The target, a ferritin-like domain-containing protein from Spiroplasma: MIKKINDDLNDYISEHLKYQMLSFKLSNDANQKGYPGFARFFQVEAADAVVHIRKICNYLMDQDAQVEIKDIKVPTFTTKNIEEALKKLKSTKEELLDFTNKLVKSAHENNDNLTAKFYDWFLIDFYEEIAYEKDLLDWIAMSNSNLYKIDKRLLKTEEPDTLKVIVPFYEPE

The starting design, a 63-residue minibinder: SEIIEFFFETLKKLLQLYVKTVRKLKKANPTLEAARKARAKNPIWDIRMKYLQFMFLYFLKNS

Modelled complex:
């Protein structure tokens, strides 16, 4: 693995750590606002970020490449309500998707087609997750500030399937 | 908050230990497939990551 691609993948770990900490902060904020379902949803998102990081680490180690777990700045922002919290999550995931597209371009520019293929899983996963988050936001808008039914559904949010997902070339469904 | 910072530092240490352990497993299992199988048969990191997650939620609910 060339140094540029190794650095790209370690930067990708750092971007996932930022997303993970954002998701944990949004979970804490939702819990304090009295929305345990949204709190669980955001906590599962934070857990999913750790699964992504292990997948990247496993790929780097399979390639005999360096793995760096860097410090990040803990987020300090606040949001006014649950709708804004979910918008923040979705927009941050969209930024992470954009970052992934830049890494795909970098992999192709450096003739690392294997790493470009490795990123395909993340592209599909983020596309599906962003679509679900948009559906939740549409439901919130239609609920006229009555979040109870949505919150009750989110209490049942399933944890990520860790053992399969951390394999570098696990195929999405 | 201080709880979120504590969680991050603990997560960072667990991820660093995960990398160190997988490298040791790769050393002991010199083929890529053997190292992957040894790693998959050791669920301790899934347990530790879930424990950290439960500890964080417990502190949020009881603080």
């Amino acid at each position: 693995m060339i140094k540029k691609i190794n650095d790209d993948l370690n930067d990708y770990i750092s971007e996932h750590l930022k997303y993970q900490m954002l998701s944990f902060k949004l979970s804490n904020d939702a819990n304090q606002k009295g929305y345990p379902g949204f709190a669980r949803f955001f906590q599962v998102e934070a857990a999913d970020a750790v699964v992504h990081i292990r997948k990247i680490c496993n790929y780097l180690m399979d390639q005999d490449a360096q793995v760096e777990i860097k410090d990040i700045k803990v987020p300090t922002f606040t949001t006014k309500n649950i709708e804004e919290a979910l918008k923040k999550l979705k927009s941050t995931k969209e930024e992470l998707l954009d970052f992934t597209n830049k890494l795909v371009k970098s992999a192709h520019e450096n003739n690392d087609n294997l790493t470009a293929k490795f990123y395909d899983w993340f592209l599909i996963d983020f596309y599906e997750e962003i679509a679900y988050e948009k559906d939740l936001l549409d439901w919130i808008a239609m609920s006229n500030s009555n979040l109870y039914k949505i919150d009750k559904r989110l209490l049942k949010t399933e944890e990520p399937d860790t053992l399969k997902v951390i394999v570098p070339f696990y195929e999405p469904e | 908050s201080e709880i979120i910072e504590f969680f991050f530092e603990t997560l960072k240490k667990l991820l660093q230990l995960y990398v160190k352990t997988v490298r040791k497993l790769k050393k002991a299992n010199p083929t890529l497939e053997a190292a992957r199988k040894a790693r998959a048969k050791n669920p301790i990191w899934d347990i530790r990551m879930k424990y950290l997650q439960f500890m964080f939620l417990y502190f949020l609910k009881n603080s």

The site lay along the target's helices and neighboring loops. It offered a hydrophobic stretch running from Met21 and Phe24 past Ile53 and Ile69 to Met61, bordered by polar residues such as Gln43, Arg54, Asn58, Asp62 and Asp71. The binder laid its first helix along this stretch, while its second met target Asp62 and its third passed over target Val50, Gln43 and Phe24.

Nothing was measured in the laboratory: all structures and outcomes here are computed predictions. Each trial edited the current lead, meaning the best design so far, and was compared with it. Edits always refer to the binder.

## Trial 1: V22S and F59L

Binder Val22, in the first helix, rested on target Met61, while Phe59, in the binder's third helix, had no steady partner. Predicted affinity increased, and this variant became the current lead. Ser22 still touched Met61, and Leu59 made no lasting contact. Elsewhere, binder Tyr18 reached Met61 and binder Trp45 settled on target Val50 and Arg54, while binder Asp46 and Lys50 lost their salt bridges. The benefit may have come from this repacking, though neither edit can be credited alone.

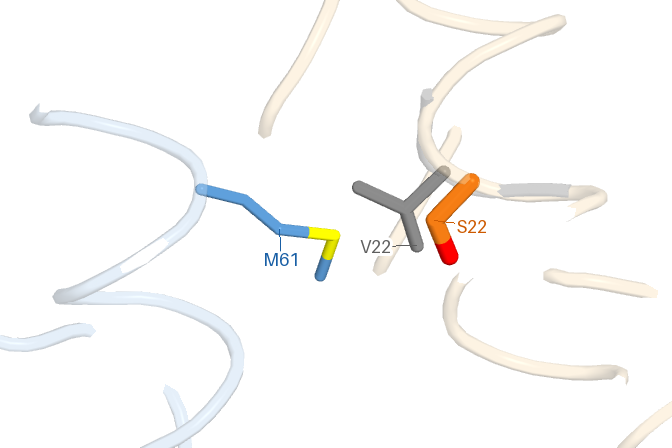
V22S beside target Met61, with the old side chain gray, the new one orange and the target residue blue. Each close-up shows one of several predicted models, with close polar atoms joined by dashes; the text follows the consensus of the predictions, so the two can differ.

## Trial 2: E5Q and F8M

Early in the first helix, Glu5 touched target Val74, and Phe8 sat among target Leu17, Met21, Asp71 and Ile72. The modelled interaction was about as strong as before, so the lead stayed. Gln5 hydrogen-bonded to the backbone of Ile72 and Val74, and Met8 lay against target Gln20, Met21 and Phe24. Lost packing at binder Ile4 and Leu11 may have offset these gains.

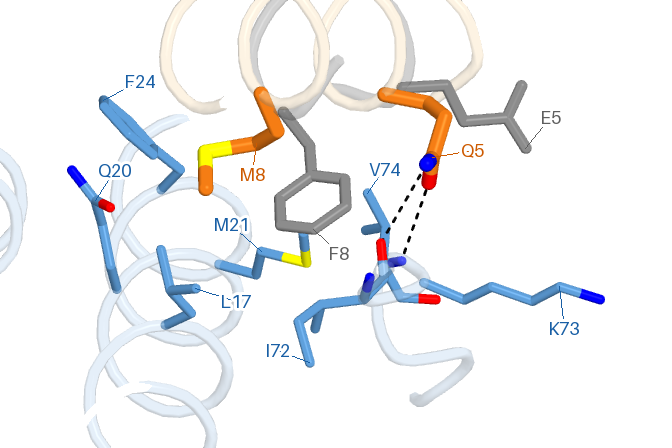
F8M and E5Q with target Leu17, Gln20, Met21, Phe24, Ile72, Lys73 and Val74.

## Trial 3: F7W and F8G

Binder Phe7 lay against target Met21 and Phe24, beside the patch covered by binder Phe8. Predicted affinity held steady, and the edits were dropped. Trp7 kept Phe24 and hydrogen-bonded to target Gln20, while Gly8 only grazed Met21. The larger ring possibly compensated for its neighbor's missing side chain.

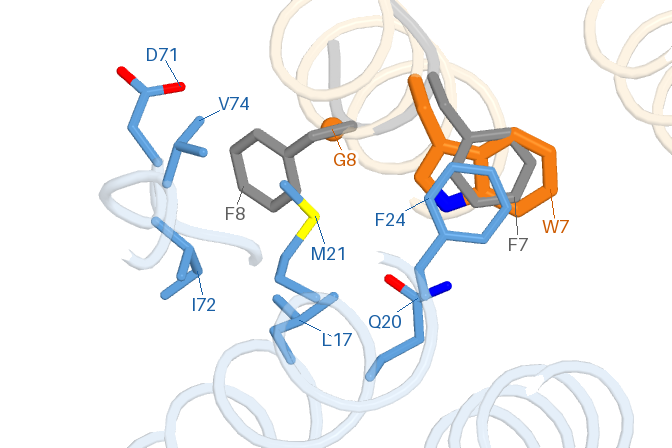
F8G and F7W with target Leu17, Gln20, Met21, Phe24, Asp71, Ile72 and Val74.

## Trial 4: Q16T and Y18F

Further along the first helix, Gln16 touched target Ile69, and Tyr18 lay on target Arg54 and Met61 while hydrogen-bonding to Asn58. The modelled interaction got weaker, and the lead stayed. Thr16 scarcely reached Ile69, and Phe18 retained only Met61. Phenylalanine lacks the hydroxyl needed for the Asn58 bond, a plausible cause, although Q16T may have contributed.

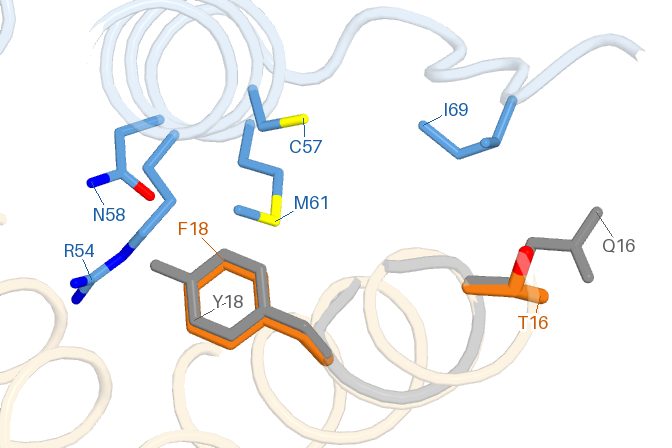
Y18F and Q16T with target Arg54, Cys57, Asn58, Met61 and Ile69.

## Trial 5: E5R, K12Y and L32R

Binder Glu5 touched target Val74, and binder Lys12 lay on target Ile69 with a salt bridge to Asp71. Leu32, in the binder's second helix, met target Asp62. Predicted affinity decreased sharply, and the variant was discarded. It could not be placed reliably, so its contacts are unknown. Removing the charge opposite Asp71 is one possible cause.

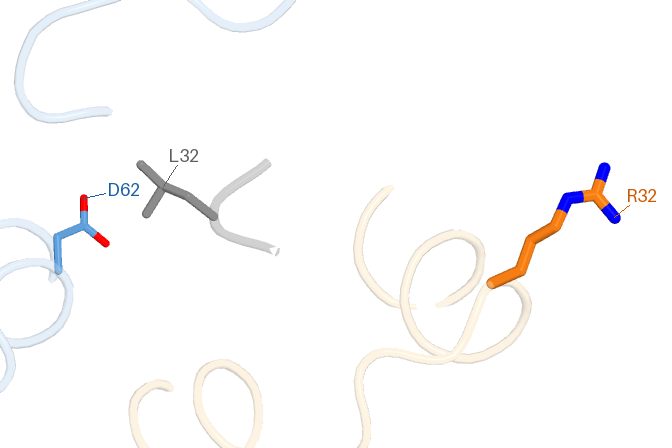
L32R near target Asp62, with the variant laid onto the lead's pose.

## Trial 6: E9K and R36K

Binder Glu9 sat near the like charge of target Asp71, and binder Arg36 formed a salt bridge with target Asp62. There was little change in predicted affinity, and neither edit was kept. Neither lysine found a steady partner, so relief of a repulsion may have balanced loss of an attraction.

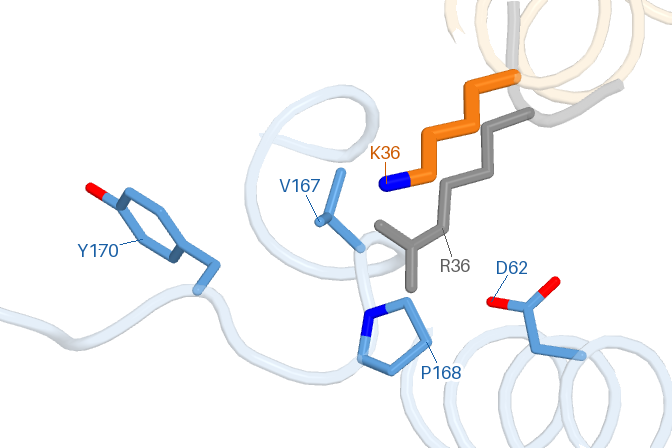
R36K with target Asp62, Val167, Pro168 and Tyr170.

## Trial 7: F7M and Y18L

These edits replaced Phe7, on target Met21 and Phe24, and Tyr18, on target Arg54, Asn58 and Met61. The modelled interaction got far weaker, leaving the lead in place. No dependable arrangement emerged. Together with trial 4, this suggested that Tyr18 mattered, though it was never edited alone.

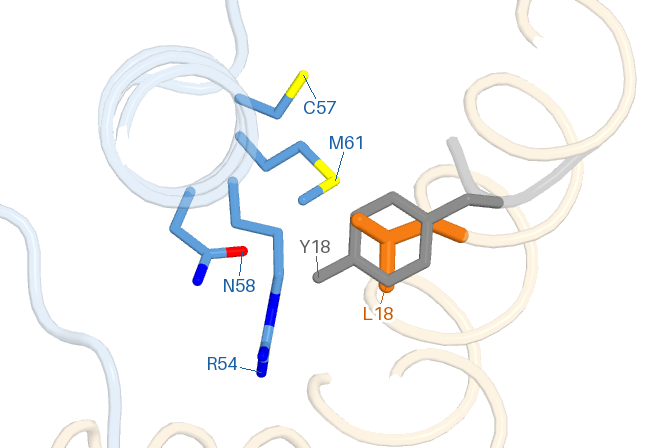
Y18L with target Arg54, Cys57, Asn58 and Met61.

## Trial 8: L15V, Q16F and R23F

In the first helix, Leu15 nestled against target Ile53 and Ile69, and binder Gln16 also touched Ile69. Binder Arg23 lay on target Met61 and hydrogen-bonded to the backbone of Ala65. A large decrease in predicted affinity ruled the variant out. Its position was too uncertain to read contacts from. Valine is shorter than leucine and less suited to helices, but either phenylalanine could also have been responsible.

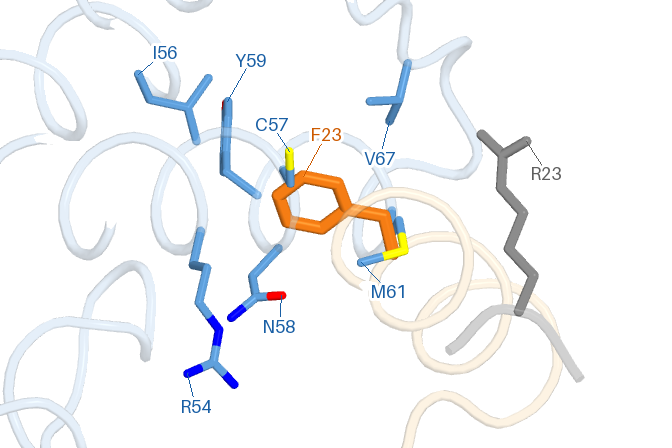
R23F laid onto the lead's pose, with target Arg54, Ile56, Cys57, Asn58, Tyr59, Met61 and Val67.

## Trial 9: K12H, L15V and F56W

Binder Lys12 paired with target Asp71, binder Leu15 met target Ile53 and Ile69, and Phe56, in the third helix, touched target Phe24. Predicted affinity decreased steeply, and the lead stayed. The model gave no trustworthy placement. L15V and the loss of Lys12 had each appeared in an earlier large decrease, making both suspects without clearing the bulky Trp56.

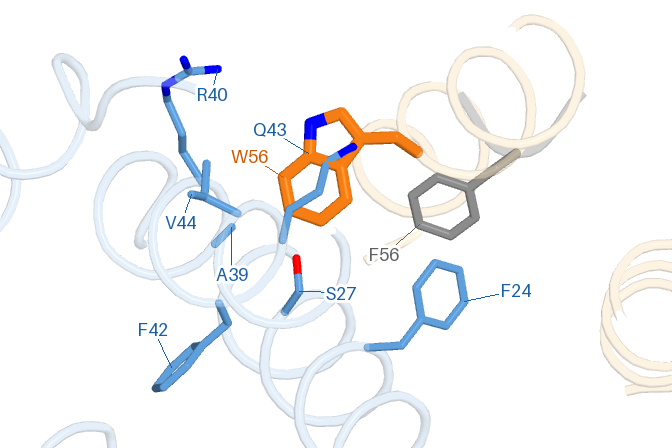
F56W laid onto the lead's pose, with target Phe24, Ser27, Ala39, Arg40, Phe42, Gln43 and Val44.

## Trial 10: F7L and F56L

Binder Phe7 and Phe56 both leaned on target Phe24, with Phe7 also reaching target Met21. The modelled interaction was essentially unchanged, and the edits were set aside. Both leucines kept Phe24; Leu7 lost Met21, while Leu56 added target Gln43. Hydrophobic contact here apparently did not require aromatic rings.

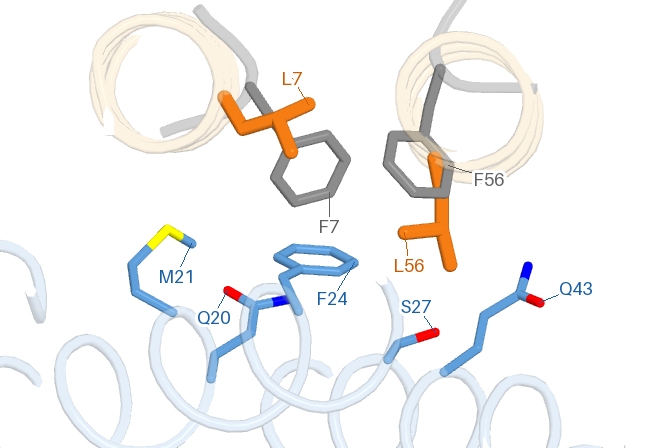
F56L and F7L with target Gln20, Met21, Phe24, Ser27 and Gln43.

## Trial 11: F7L and L15W

Binder Phe7 covered target Met21 and Phe24, and binder Leu15 covered target Ile53 and Ile69. The modelled interaction became much weaker, and the variant was dropped. It had no reliable position on the target. Since F7L had been tolerated in trial 10, the likelier cause was Trp15, perhaps too large to fit against the isoleucines.

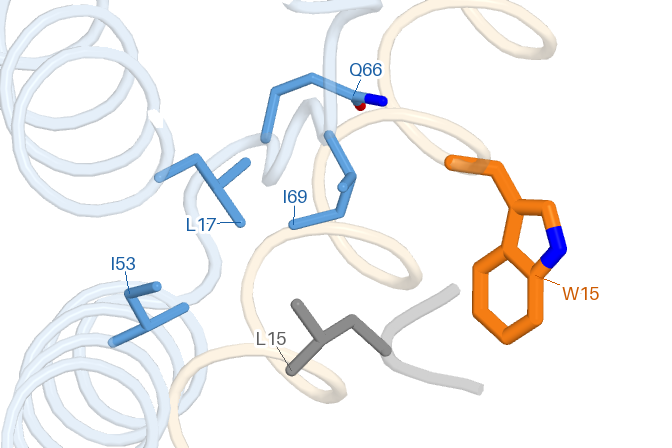
L15W laid onto the lead's pose, with target Leu17, Ile53, Gln66 and Ile69.

## Trial 12: F8W and F56I

Binder Phe8 contacted target Leu17, Met21, Asp71 and Ile72, while binder Phe56 contacted target Phe24. Predicted affinity stayed about level, and the lead was retained. Trp8 kept the old partners and added target Val74, and Ile56 held on to Phe24, but binder Lys12 left target Ile69. Position 8 seemed to have room for a larger ring without clearly profiting from it.

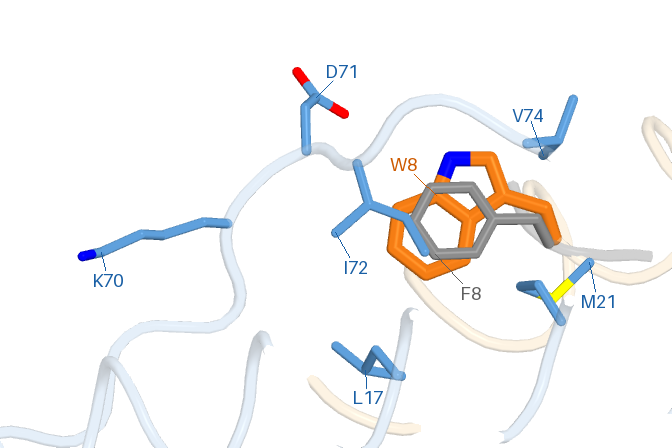
F8W with target Leu17, Met21, Lys70, Asp71, Ile72 and Val74.

## Trial 13: R48I and F56Y

Both edits fell in the third helix, where Arg48 had no consistent partner and Phe56 touched target Phe24. Predicted affinity increased greatly, making this the current lead. Ile48 just brushed target Val50, while Tyr56 lay against target Ala39 and Gln43. The first helix adjusted too: Phe8 gained target Gln20 and Phe24, while binder Ile4 lost most of its packing.

Tyrosine's hydroxyl may suit the partly polar surface around Gln43 in a way that leucine and isoleucine could not. Removing a positive charge from the helix facing target Arg54 may also have helped, and the trial did not separate these effects.

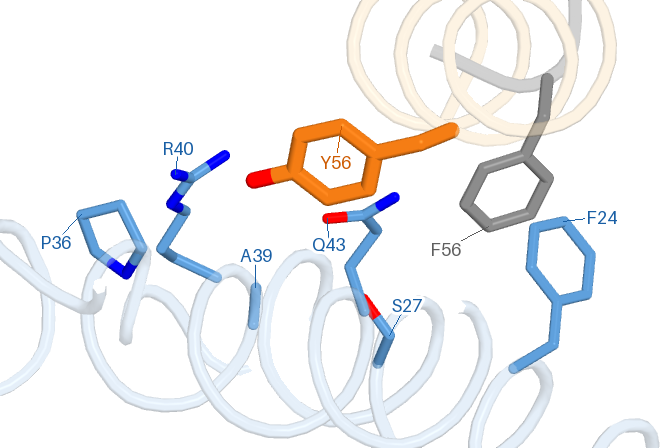
F56Y with target Phe24, Ser27, Pro36, Ala39, Arg40 and Gln43, the earlier binder laid onto the variant's pose.

## Trial 14: S22G and K26R

Near the end of the first helix, Ser22 touched target Met61, and Lys26 bonded to that residue's backbone and formed a salt bridge with target Asp64. The modelled interaction hardly changed in strength, so the lead stayed. Gly22 only skimmed Met61, and Arg26 kept just the salt bridge. New packing by binder Val19, Arg39 and Ala40 may have made up the difference.

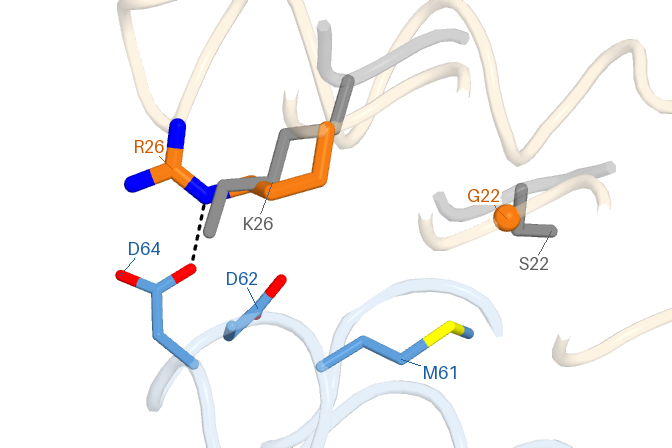
K26R and S22G with target Met61, Asp62 and Asp64.

## Trial 15: L15R and L59F

Binder Leu15 still sat on target Ile53 and Ile69, and binder Leu59 now reached target Phe24 and Asn28. The result was a far weaker modelled interaction, and both edits were discarded. No credible placement remained to inspect. Burying arginine's charge against hydrophobic side chains would be costly, which fits the large decreases in every trial that replaced Leu15.

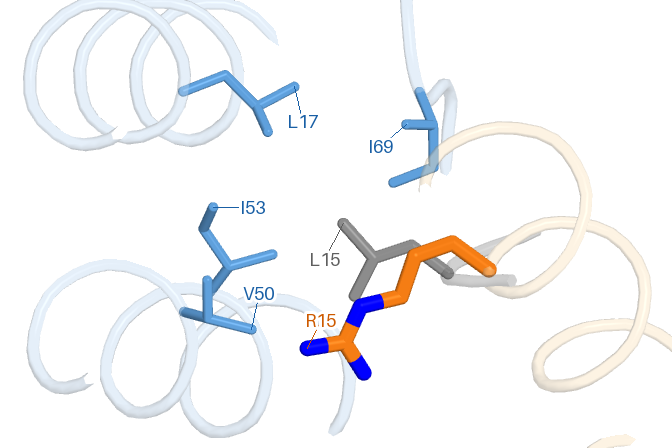
L15R laid onto the lead's pose, with target Leu17, Val50, Ile53 and Ile69.

## Trial 16: L32Y and R39H

In the second helix, Leu32 touched target Asp62, while binder Arg39 formed a salt bridge with it and hydrogen-bonded to target Asn58. Predicted affinity decreased, and the lead stayed. Tyr32 hardly reached Asp62, and His39 kept only a backbone hydrogen bond to target Arg54. Binder Arg36 also lost its bridge to Asp62. Histidine, shorter and mostly uncharged, probably could not sustain this polar network, although Tyr32 may have disturbed it too.

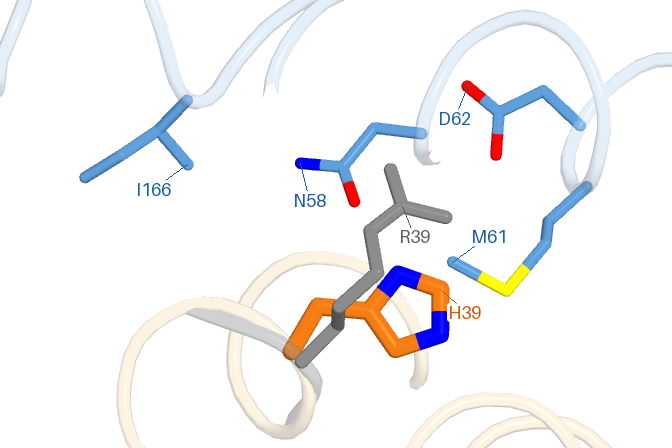
R39H with target Asn58, Met61, Asp62 and Ile166.

## Trial 17: W45F and L59F

In the third helix, Trp45 covered target Val50, Val51 and Arg54, and Leu59 met target Phe24 and Asn28. Predicted affinity was much the same, and the edits were not carried forward. Each phenylalanine kept its predecessor's partners, suggesting some freedom in side-chain size. The tolerance of L59F also pointed to L15R as the problem in trial 15.

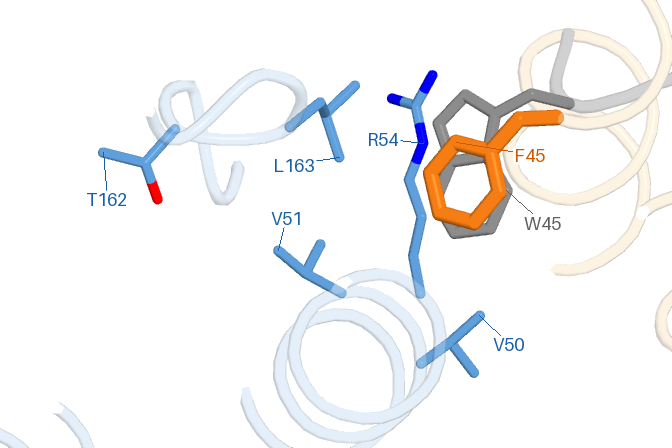
W45F with target Val50, Val51, Arg54, Thr162 and Leu163.

## Trial 18: I4Y, R36Q and L60K

Binder Ile4 made only glancing contact with target Phe24 and Asn28, binder Arg36 paired with target Asp62, and binder Leu60 touched target Asn31. The modelled interaction got stronger, and the variant became the current lead. Tyr4 spread over target Met21, Phe24 and Lys25 and hydrogen-bonded to Asn28. Gln36 held Asp62 through a hydrogen bond, Lys60 stayed on Asn31, and binder Phe8 returned to target Leu17, Asp71 and Ile72. A ring with a polar tip filling an underused patch is the likeliest explanation, though I4Y was not tested alone.

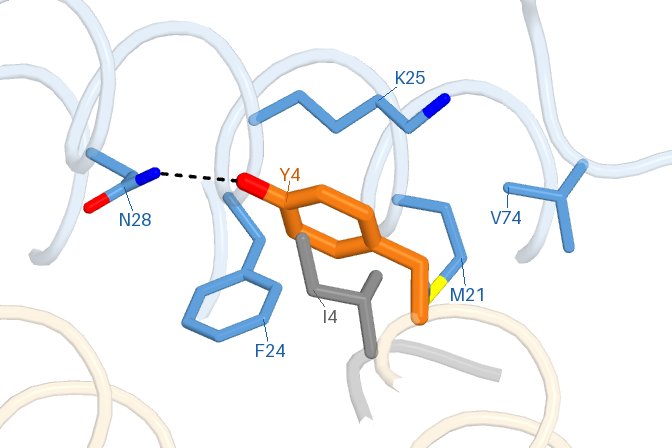
I4Y with target Met21, Phe24, Lys25, Asn28 and Val74.

## Trial 19: Q16W and K26T

Binder Gln16 touched target Ile69 and hydrogen-bonded to its backbone, while binder Lys26 engaged target Met61 and Asp64. Predicted affinity showed no clear change, and the lead stayed. Trp16 lightly brushed target Val67 and Ile69, and Thr26 had no steady partner. The lost polar bonds may have contributed little, as is common where water competes for them.

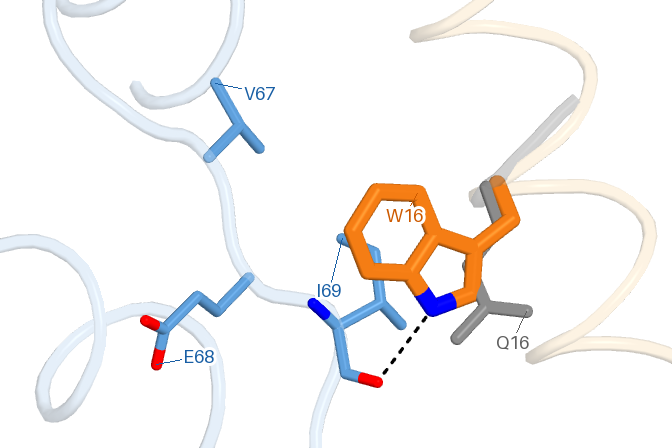
Q16W with target Val67, Glu68 and Ile69.

## What the predictions favor

The best design came from trial 18 and carried I4Y, V22S, R36Q, R48I, F56Y, F59L and L60K. Its interface was modelled with confidence, and its predicted affinity was far above that of the start.

Its sequence: SEIYEFFFETLKKLLQLYVKTSRKLKKANPTLEAAQKARAKNPIWDIIMKYLQFMYLYLKKNS

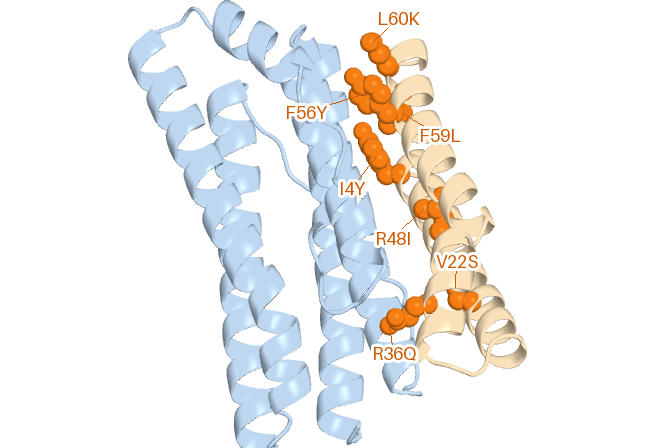
The final complex, with the target pale blue, the binder pale orange and side chains that differ from the start as orange spheres.

Because edits always came in groups, preferences at single positions are inferences. At the center, the predictions favor a medium-sized hydrophobic side chain, Leu15, against target Ile53 and Ile69. Around it they favor binder Tyr18 bonding to target Asn58, binder Arg39 reaching target Asn58 and Asp62, and probably binder Lys12 opposite target Asp71. Where hydrophobic surface meets polar groups, they favor tyrosine: in the best design, binder Tyr4 and Tyr56 combined packing with hydrogen bonds to target Asn28 and Asn31, respectively.

Binder positions 7, 8, 45 and 59 accepted hydrophobic side chains of different sizes, and the salt bridges from positions 26 and 36 appeared dispensable. The changes to avoid, by these predictions, are shrinking, enlarging or charging binder Leu15, replacing Tyr18 with a purely hydrophobic residue, and removing the long, positive side chains at positions 12 and 39.